Designing a minibinder for a glycosyltransferase 2-like protein

Our target is a glycosyltransferase 2-like domain-containing protein from a Hydrogenedentes bacterium, and the sequence here may be just one domain of it. The site combines an exposed strand edge with a largely hydrophobic helical surface bordered by basic residues. Every structure and binding outcome we discuss is a computational prediction, and none comes from an assay.

The target sequence: MTGQQVKNLEESAQIENLAVVVPAYNAGTLLLGVLNNVCPMVKRVIVVDDGSTDGCVDAVAHLPVAIVRHNRNRGKGAALVTGYAEALKDSDVTCVAVLDADGQHNPAELPGLVDVFRKNQADFLIGARAFTRKDVPFRSWFGNRVTIFVSGVLLGKRLPDTQSGFRIVSRRFLEAELPTIRPGRYETEMAMLGKALRGDYVVFSEPIQTIYEEGNPSSHFNVVRDSFLIYKTLAGLALKRIFG

The starting binder, 75 residues long: QKKPLKAKLIMREGSSVKSQMLNVAAILYEDADNFEKLARFLSAVANGASDEVIKKAFKEFMESEGVDVEFIPPQ

Structure prediction before any mutation:
Amino acid sequence: MTGQQVKNLEESAQIENLAVVVPAYNAGTLLLGVLNNVCPMVKRVIVVDDGSTDGCVDAVAHLPVAIVRHNRNRGKGAALVTGYAEALKDSDVTCVAVLDADGQHNPAELPGLVDVFRKNQADFLIGARAFTRKDVPFRSWFGNRVTIFVSGVLLGKRLPDTQSGFRIVSRRFLEAELPTIRPGRYETEMAMLGKALRGDYVVFSEPIQTIYEEGNPSSHFNVVRDSFLIYKTLAGLALKRIFG
Amino acid sequence: QKKPLKAKLIMREGSSVKSQMLNVAAILYEDADNFEKLARFLSAVANGASDEVIKKAFKEFMESEGVDVEFIPPQ
Repeated sequence: MTGQQVKNLEESAQIENLAVVVPAYNAGTLLLGVLNNVCPMVKRVIVVDDGSTDGCVDAVAHLPVAIVRHNRNRGKGAALVTGYAEALKDSDVTCVAVLDADGQHNPAELPGLVDVFRKNQADFLIGARAFTRKDVPFRSWFGNRVTIFVSGVLLGKRLPDTQSGFRIVSRRFLEAELPTIRPGRYETEMAMLGKALRGDYVVFSEPIQTIYEEGNPSSHFNVVRDSFLIYKTLAGLALKRIFG
Repeated sequence: QKKPLKAKLIMREGSSVKSQMLNVAAILYEDADNFEKLARFLSAVANGASDEVIKKAFKEFMESEGVDVEFIPPQ
């Protein structure tokens, strides 16, 4: 390989001033696959072991990653807070990306997302996934539009696939808002986005590759229960309007 | 009576933009001050309005909640 070829490979493989946080809990062999793809791109990779018992984090100890361990499962939100705090210890880090250990996201999209984030001077980027169940066109077509809202409201607080994707956050956002974030399971991710939407921040929503999933159990619509939840949601909004 | 525009939300259009508008609205709904604009946005989605009508209603709701929204075309 010539000196120019080596330089080109290094430039295409390296993202400067970025830390990647990978929360892991009993990720099996998927964690190794994710890290093998990420480690060539980024010098600062932080794996947060949220109390795994399957040895997945021990299996990746040979990789150039920092490992921070919880002594028990505290939830993905707590793992994210731990990972963000660890990333901020490196003063060269100007933004932090989060990548799940489940292999559902293509790490090769990360350089493009970082470029978009930086070009737009963003503080919070959502890598946006479409809802991709095989029956989504039917849901989008008729009454499933109401079901999509109810699912977004109720399942968004409980189902990471409707809220998840790549996230990139600026150091400025983390330094300002991380101390006020309560660690939890999925509420932490929603709370961070809520703070970004309510502060003097730039939020960017960028489409990412959609992975088709058959039989996703997170899309369990019950006509009676979900209709009740729609009425409850609308009644709650109306009562908030009346009583303040 | 309108909240100052503090945040900026930039959304690249694509097949996911409608679901992301709903997800963003879901983040704000419990603390939303403008029920009428939220209801208009949700009704536009539920009734299958054009993408342009839905985006306009979303932008109006978000701006009433202090968020400036910009849609940019797909790449």

At the outset, binder residues A7 to R12 form a first strand, whose backbone hydrogen-bonds to target G199, Y201, V203 and S205. The binder's first helix lies against target A128, M190, L193 and L197, while its second reaches F149 and R241. Each round makes substitutions in the best design so far, which we call the reference.

Round 1. If S15P is made, binding to the target is likely to be better. Binder position 15 lies in the loop before the first helix, and both serine and proline only graze target A130. The pose shifts, however: binder A26 now meets target F149, A39 meets L234, and Y29 hydrogen-bonds to the backbone of G152. Proline restricts the backbone, so it may help by setting the angle of the helix. We carry S15P forward.

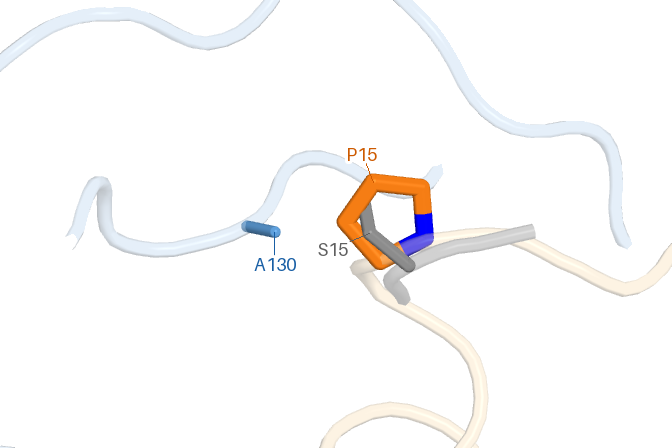
S15P beside target A130, with the old side chain in gray, the new one in orange and target residues in blue. Dashes in these pictures mark polar contacts in a single prediction; the discussion ignores those that don't recur across predictions.

Round 2. With K8R and M11R in place, predicted binding falls sharply. In the reference, binder K8 makes backbone hydrogen bonds to target Y201 and V203, and M11 rests on S205. The variant has no reliable pose. Two bulky guanidinium groups may disturb the strand pairing, but we cannot separate their effects. The reference stands.

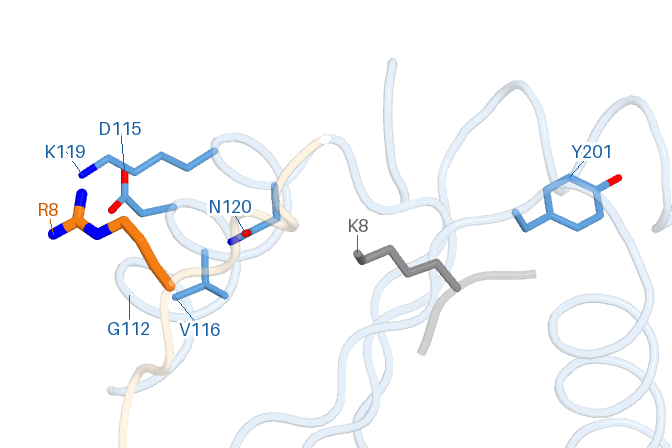
K8R, with the variant laid onto the earlier pose, near target D115, V116, K119, N120 and Y201.

Round 3. Predicted affinity for the S19Q variant goes down steeply. Binder S19, in the first helix, sits against target R145. Glutamine is longer and still polar, but the variant finds no dependable placement, so there are no new contacts to explain the drop. We keep the serine.

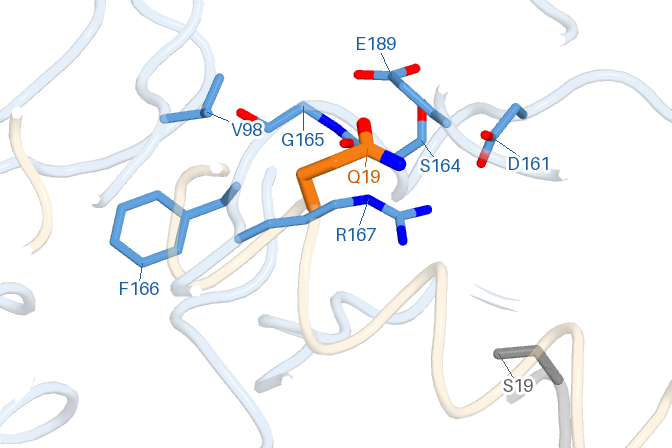
S19Q, with the variant laid onto the earlier pose, near target D161, S164, F166, R167 and E189.

Round 4. Next come A7V and N47Y, and relative to the reference, modelled binding deteriorates greatly. Valine at binder position 7 still touches target L197 but lacks alanine's backbone hydrogen bond to G199. In the second helix, N47 gives up a hydrogen bond to target Y231, and the tyrosine lies against I148 instead. The binder shifts, gaining contacts with target F131 and S205 while losing others with F149, G152 and A238. Either larger side chain could be unseating it, and neither is kept.

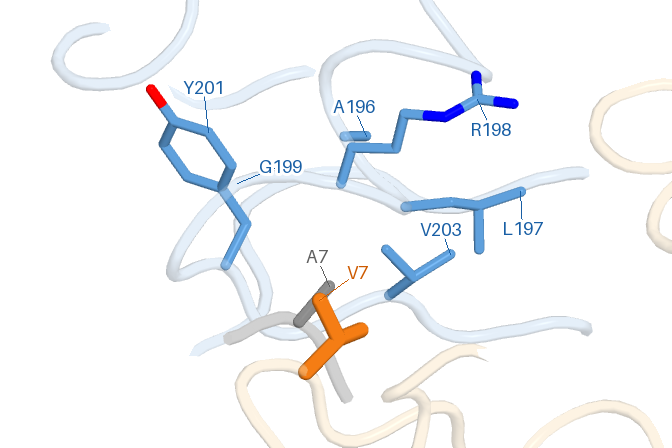
A7V among target A196, L197, R198, G199, Y201 and V203.

Round 5. The G48Y variant is predicted to be highly detrimental to binding. Binder G48, in the loop after the second helix, has no lasting contact with the target, yet tyrosine there leaves the complex without a credible pose. Glycine can adopt backbone angles that other residues resist, so perhaps this turn needs it. It stays.

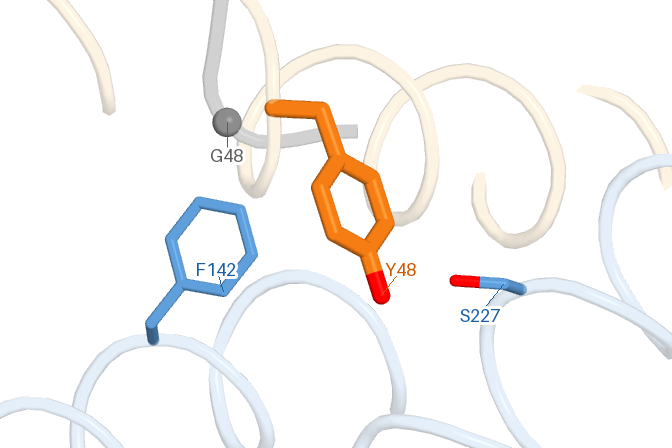
G48Y, with the variant laid onto the earlier pose, near target F142 and S227.

Round 6. If S16D and I72D are made, binding is likely to be poorer. Binder S16 nestles against target A128 and A130, whereas aspartate makes no persistent contact. I72, on the binder's second strand, lies against target F204, and its replacement merely brushes F204 and N120. Binder R12 picks up a contact with F204, but Y29 loses its bond to G152. Both substitutions put a charge beside nonpolar side chains, which plausibly costs binding, and both are dropped.

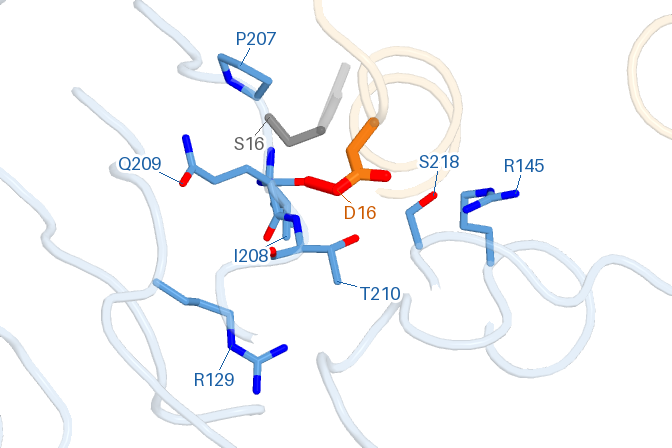
S16D near target R129, R145, P207, I208 and Q209.

Round 7. With R12L in place, expected binding falls. Binder R12 ends the first strand, lying against target E206 and P207 and forming a salt bridge with E206. Leucine keeps the backbone hydrogen bond to S205 and touches F204 and P207, but cannot pair with the acid. Binder S16 and Q20 also leave target A128, although Q20 gains a hydrogen bond to S205. The new hydrophobic contact apparently cannot repay these losses, so arginine remains.

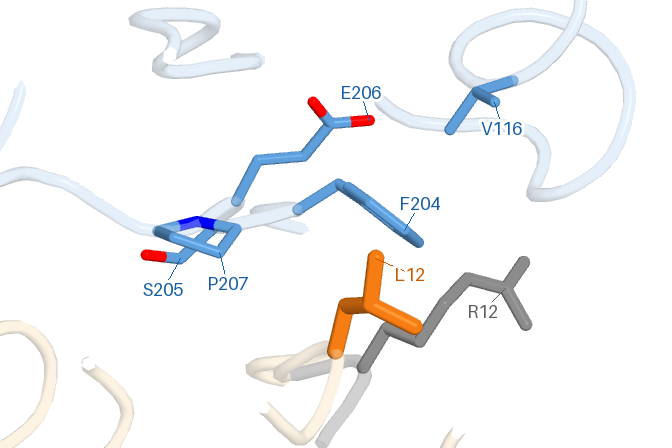
R12L beside target F204, S205, E206 and P207.

Round 8. Predicted affinity for the variant with S16R and A25V goes down a long way. In the binder's first helix, S16 loses its seat on target A128 and A130, and A25 loses a faint touch on F149. Neither replacement makes a stable contact. The pose moves, separating binder Q20 from target A128, L28 from R198 and A39 from L234. Added bulk may be displacing the helix, though we cannot say which substitution is responsible. The reference is unchanged.

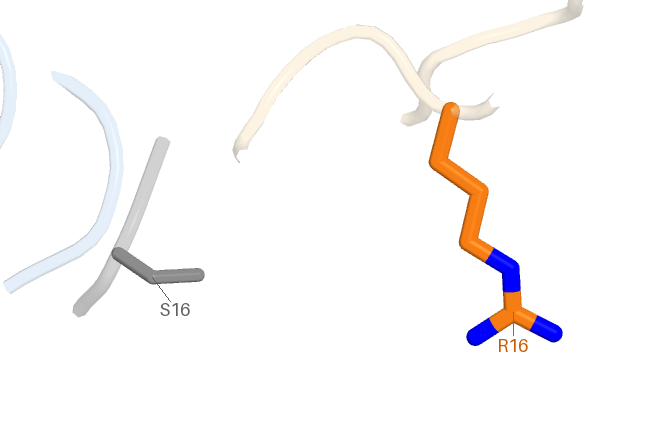
S16R, with the old binder laid onto the new pose and no target residue close enough to be drawn.

Round 9. Turning to I10F and P15F, predicted binding deteriorates against the reference. Phenylalanine at binder position 10 preserves the backbone bonds to target V203 and S205 and the contact with F204, and it adds V202. At position 15, the ring only skims A130 and I208. The pose shifts toward target F131 and Q163, and the F149 and L234 contacts that arrived with proline disappear. That would fit a role for proline in positioning the helices, but I10F may contribute too. We keep neither.

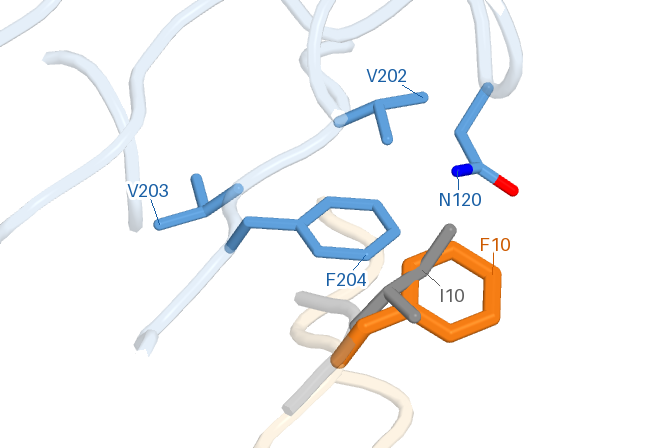
I10F beside target N120, V202, V203 and F204.

Round 10. The S43A variant comes out as inconsequential for predicted binding. Binder S43, in the second helix, has only fleeting contact with target Y231 and L234, and alanine has no regular contact at all. The hydroxyl seems to contribute little. The bond from binder Y29 to target G152 also vanishes, which suggests it is dispensable. With nothing gained, the reference holds.

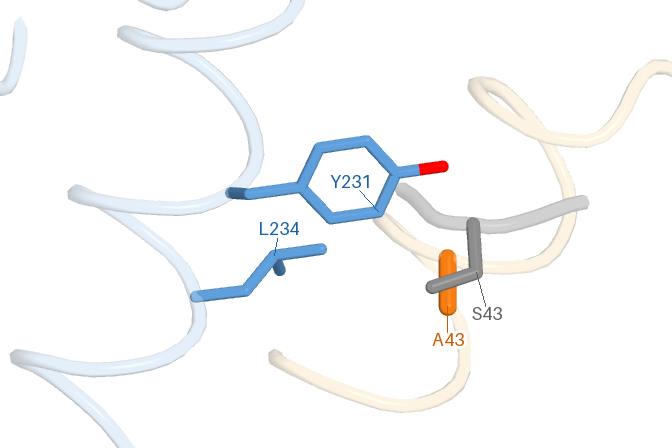
S43A near target Y231 and L234.

Round 11. If I27V and Y29A are made, binding is likely to be better. Both lie in the binder's first helix. Valine, one carbon smaller than isoleucine, still sits against target M190 and L193. Alanine gives up tyrosine's contact with V153 and hydrogen bond to G152, but retains the backbone bond to R241. Binder P15 now settles onto target A130. Smaller side chains may let the helix seat more comfortably, though neither substitution can take the credit alone. Both join S15P in the new reference.

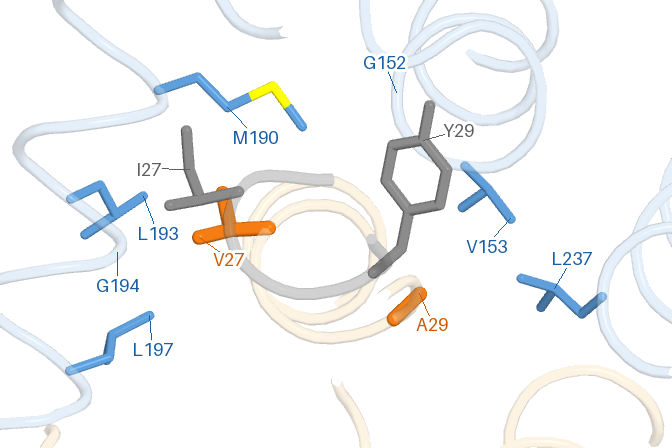
I27V and Y29A among target G152, V153, M190, L193, L197 and L237.

Round 12. With S19Q and S43E in place, predicted binding falls drastically. In this reference, binder S19 has no consistent target contact, and S43 just brushes target Y231 and L234. The variant yields no trustworthy pose. Glutamate would bring a charge toward a hydrophobic surface, but S19Q alone was already damaging in the earlier reference, so the cause is unresolved. Both are set aside.

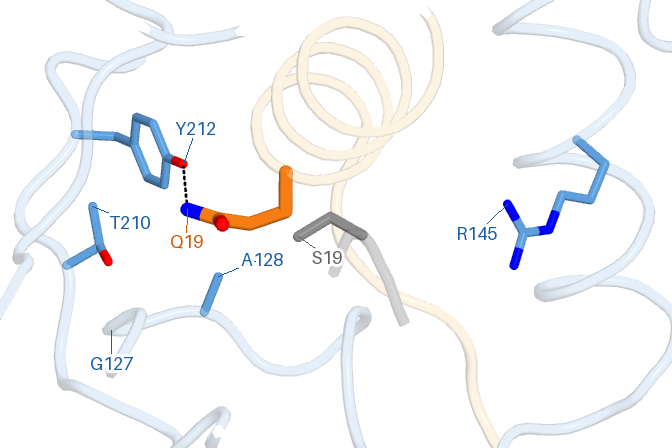
S19Q, with the variant laid onto the earlier pose, near target G127, A128, R145, T210 and Y212.

Round 13. Predicted affinity for the variant with A7P and G14A goes down. Proline at binder position 7 touches target G199, but loses alanine's backbone hydrogen bond to it and the contact with L197. Having no amide hydrogen, proline is an awkward partner at a strand edge. In the binder's loop, G14A firms up a light contact with target P207, while P15 leaves A130. Binder L28 gains a backbone bond to target R198. The lost G199 bond echoes round 4, although position 7 changes alongside another both times. We retain the reference.

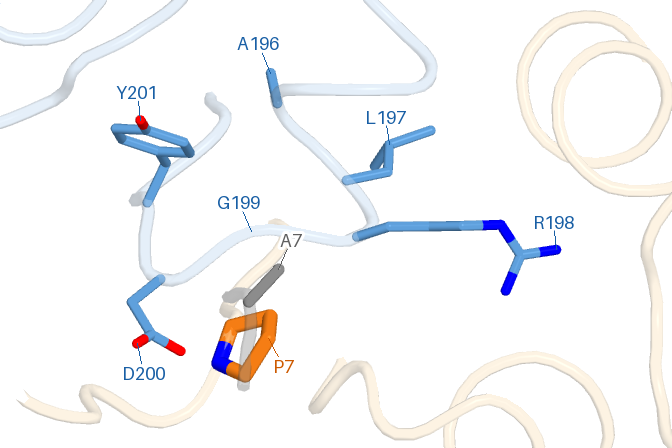
A7P among target A196, L197, R198, G199, D200 and Y201.

Round 14. For K8L with R12K, modelled binding deteriorates relative to the reference. Leucine at binder position 8 keeps the backbone bonds to target Y201 and V203 and adds contact with V202. Lysine at 12 keeps the S205 backbone bond and the E206 salt bridge, but no longer lies snugly against E206. Binder I10 gains target N120 and Q20 bonds to S205, while P15 slips off A130. Positive charge alone may not replace arginine's shape, though K8L could equally be the cause. Neither goes forward.

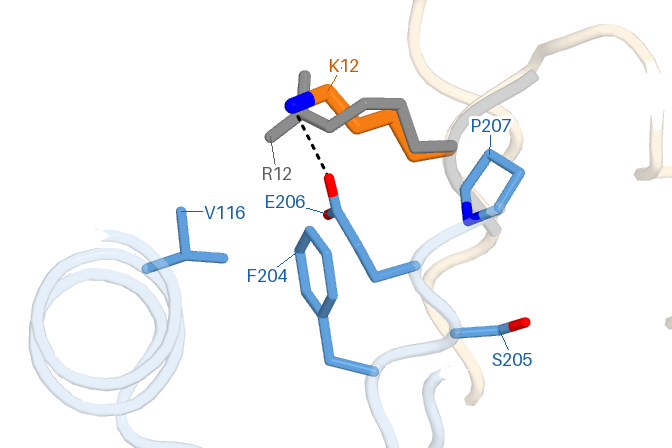
R12K beside target F204, S205, E206 and P207.

Round 15. The pairing of S16N and S19Q is predicted to make little difference to binding. Binder position 16 trades contact with target A128 for A130. Glutamine at 19 lightly touches F149 and Q163, where serine had no steady partner, and binder E30 gains a backbone bond to target R241. So glutamine at 19 can be tolerated in some settings. Asparagine may compensate for it, but the contacts do not show how. The reference stays.

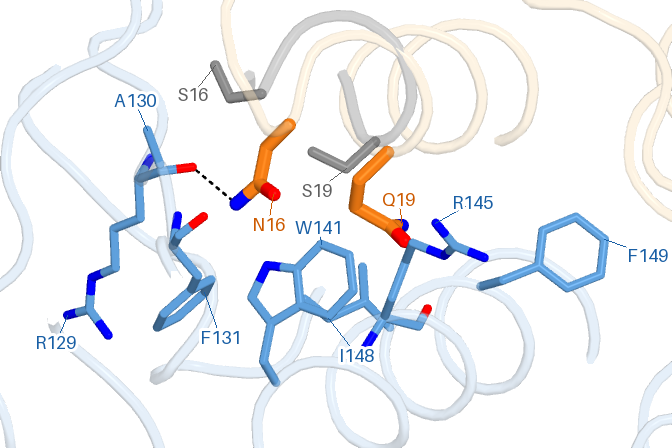
S16N and S19Q near target R129, A130, F131, R145, I148 and F149.

The best design overall comes from round 11 and carries S15P, I27V and Y29A. It is predicted to bind better than the starting design, with a confidently modelled interface.

Its sequence: QKKPLKAKLIMREGPSVKSQMLNVAAVLAEDADNFEKLARFLSAVANGASDEVIKKAFKEFMESEGVDVEFIPPQ

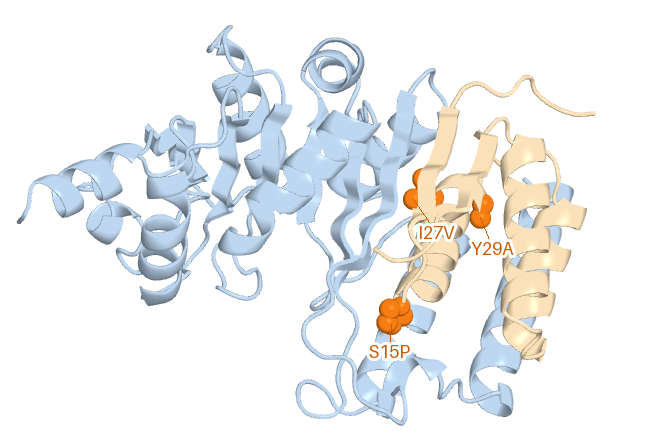
The whole final complex, with the target in pale blue, the binder in pale orange and the side chains that differ from the start as orange spheres.

So what does this target want? The predictions favor a binder strand, positions 7 to 12, whose backbone pairs with target G199, Y201, V203 and S205. They favor keeping a small alanine at 7, isoleucines at 10 and 72 against target F204, and arginine at 12 against E206. Proline at 15 suits the approach to target A130, with a compact, neutral residue at 16.

On the helical surface, the favored design places hydrophobic V24, V27 and L28 against target M190, L193 and L197, with valine at 27 accompanied by alanine at 29. Binder F35, L42, V45 and A46 cover the patch that includes target F149, F221, I230, L234 and L237. Around the rim, binder E30 pairs with target R185 and K240, and N47 hydrogen-bonds to Y231. Most of these positions are never varied, so their support comes from the modelled structure alone.

The predictions argue against leucine at binder position 12, tyrosine at 48 and, in most settings tried, glutamine at 19. More tentatively, since these changes come in pairs, they discourage charges at 16, 43 and 72, arginines at 8 and 11, and anything at 7 that breaks the bond to target G199. Throughout, they tend to favor modest side chains that preserve the strand pairing and let the helices settle.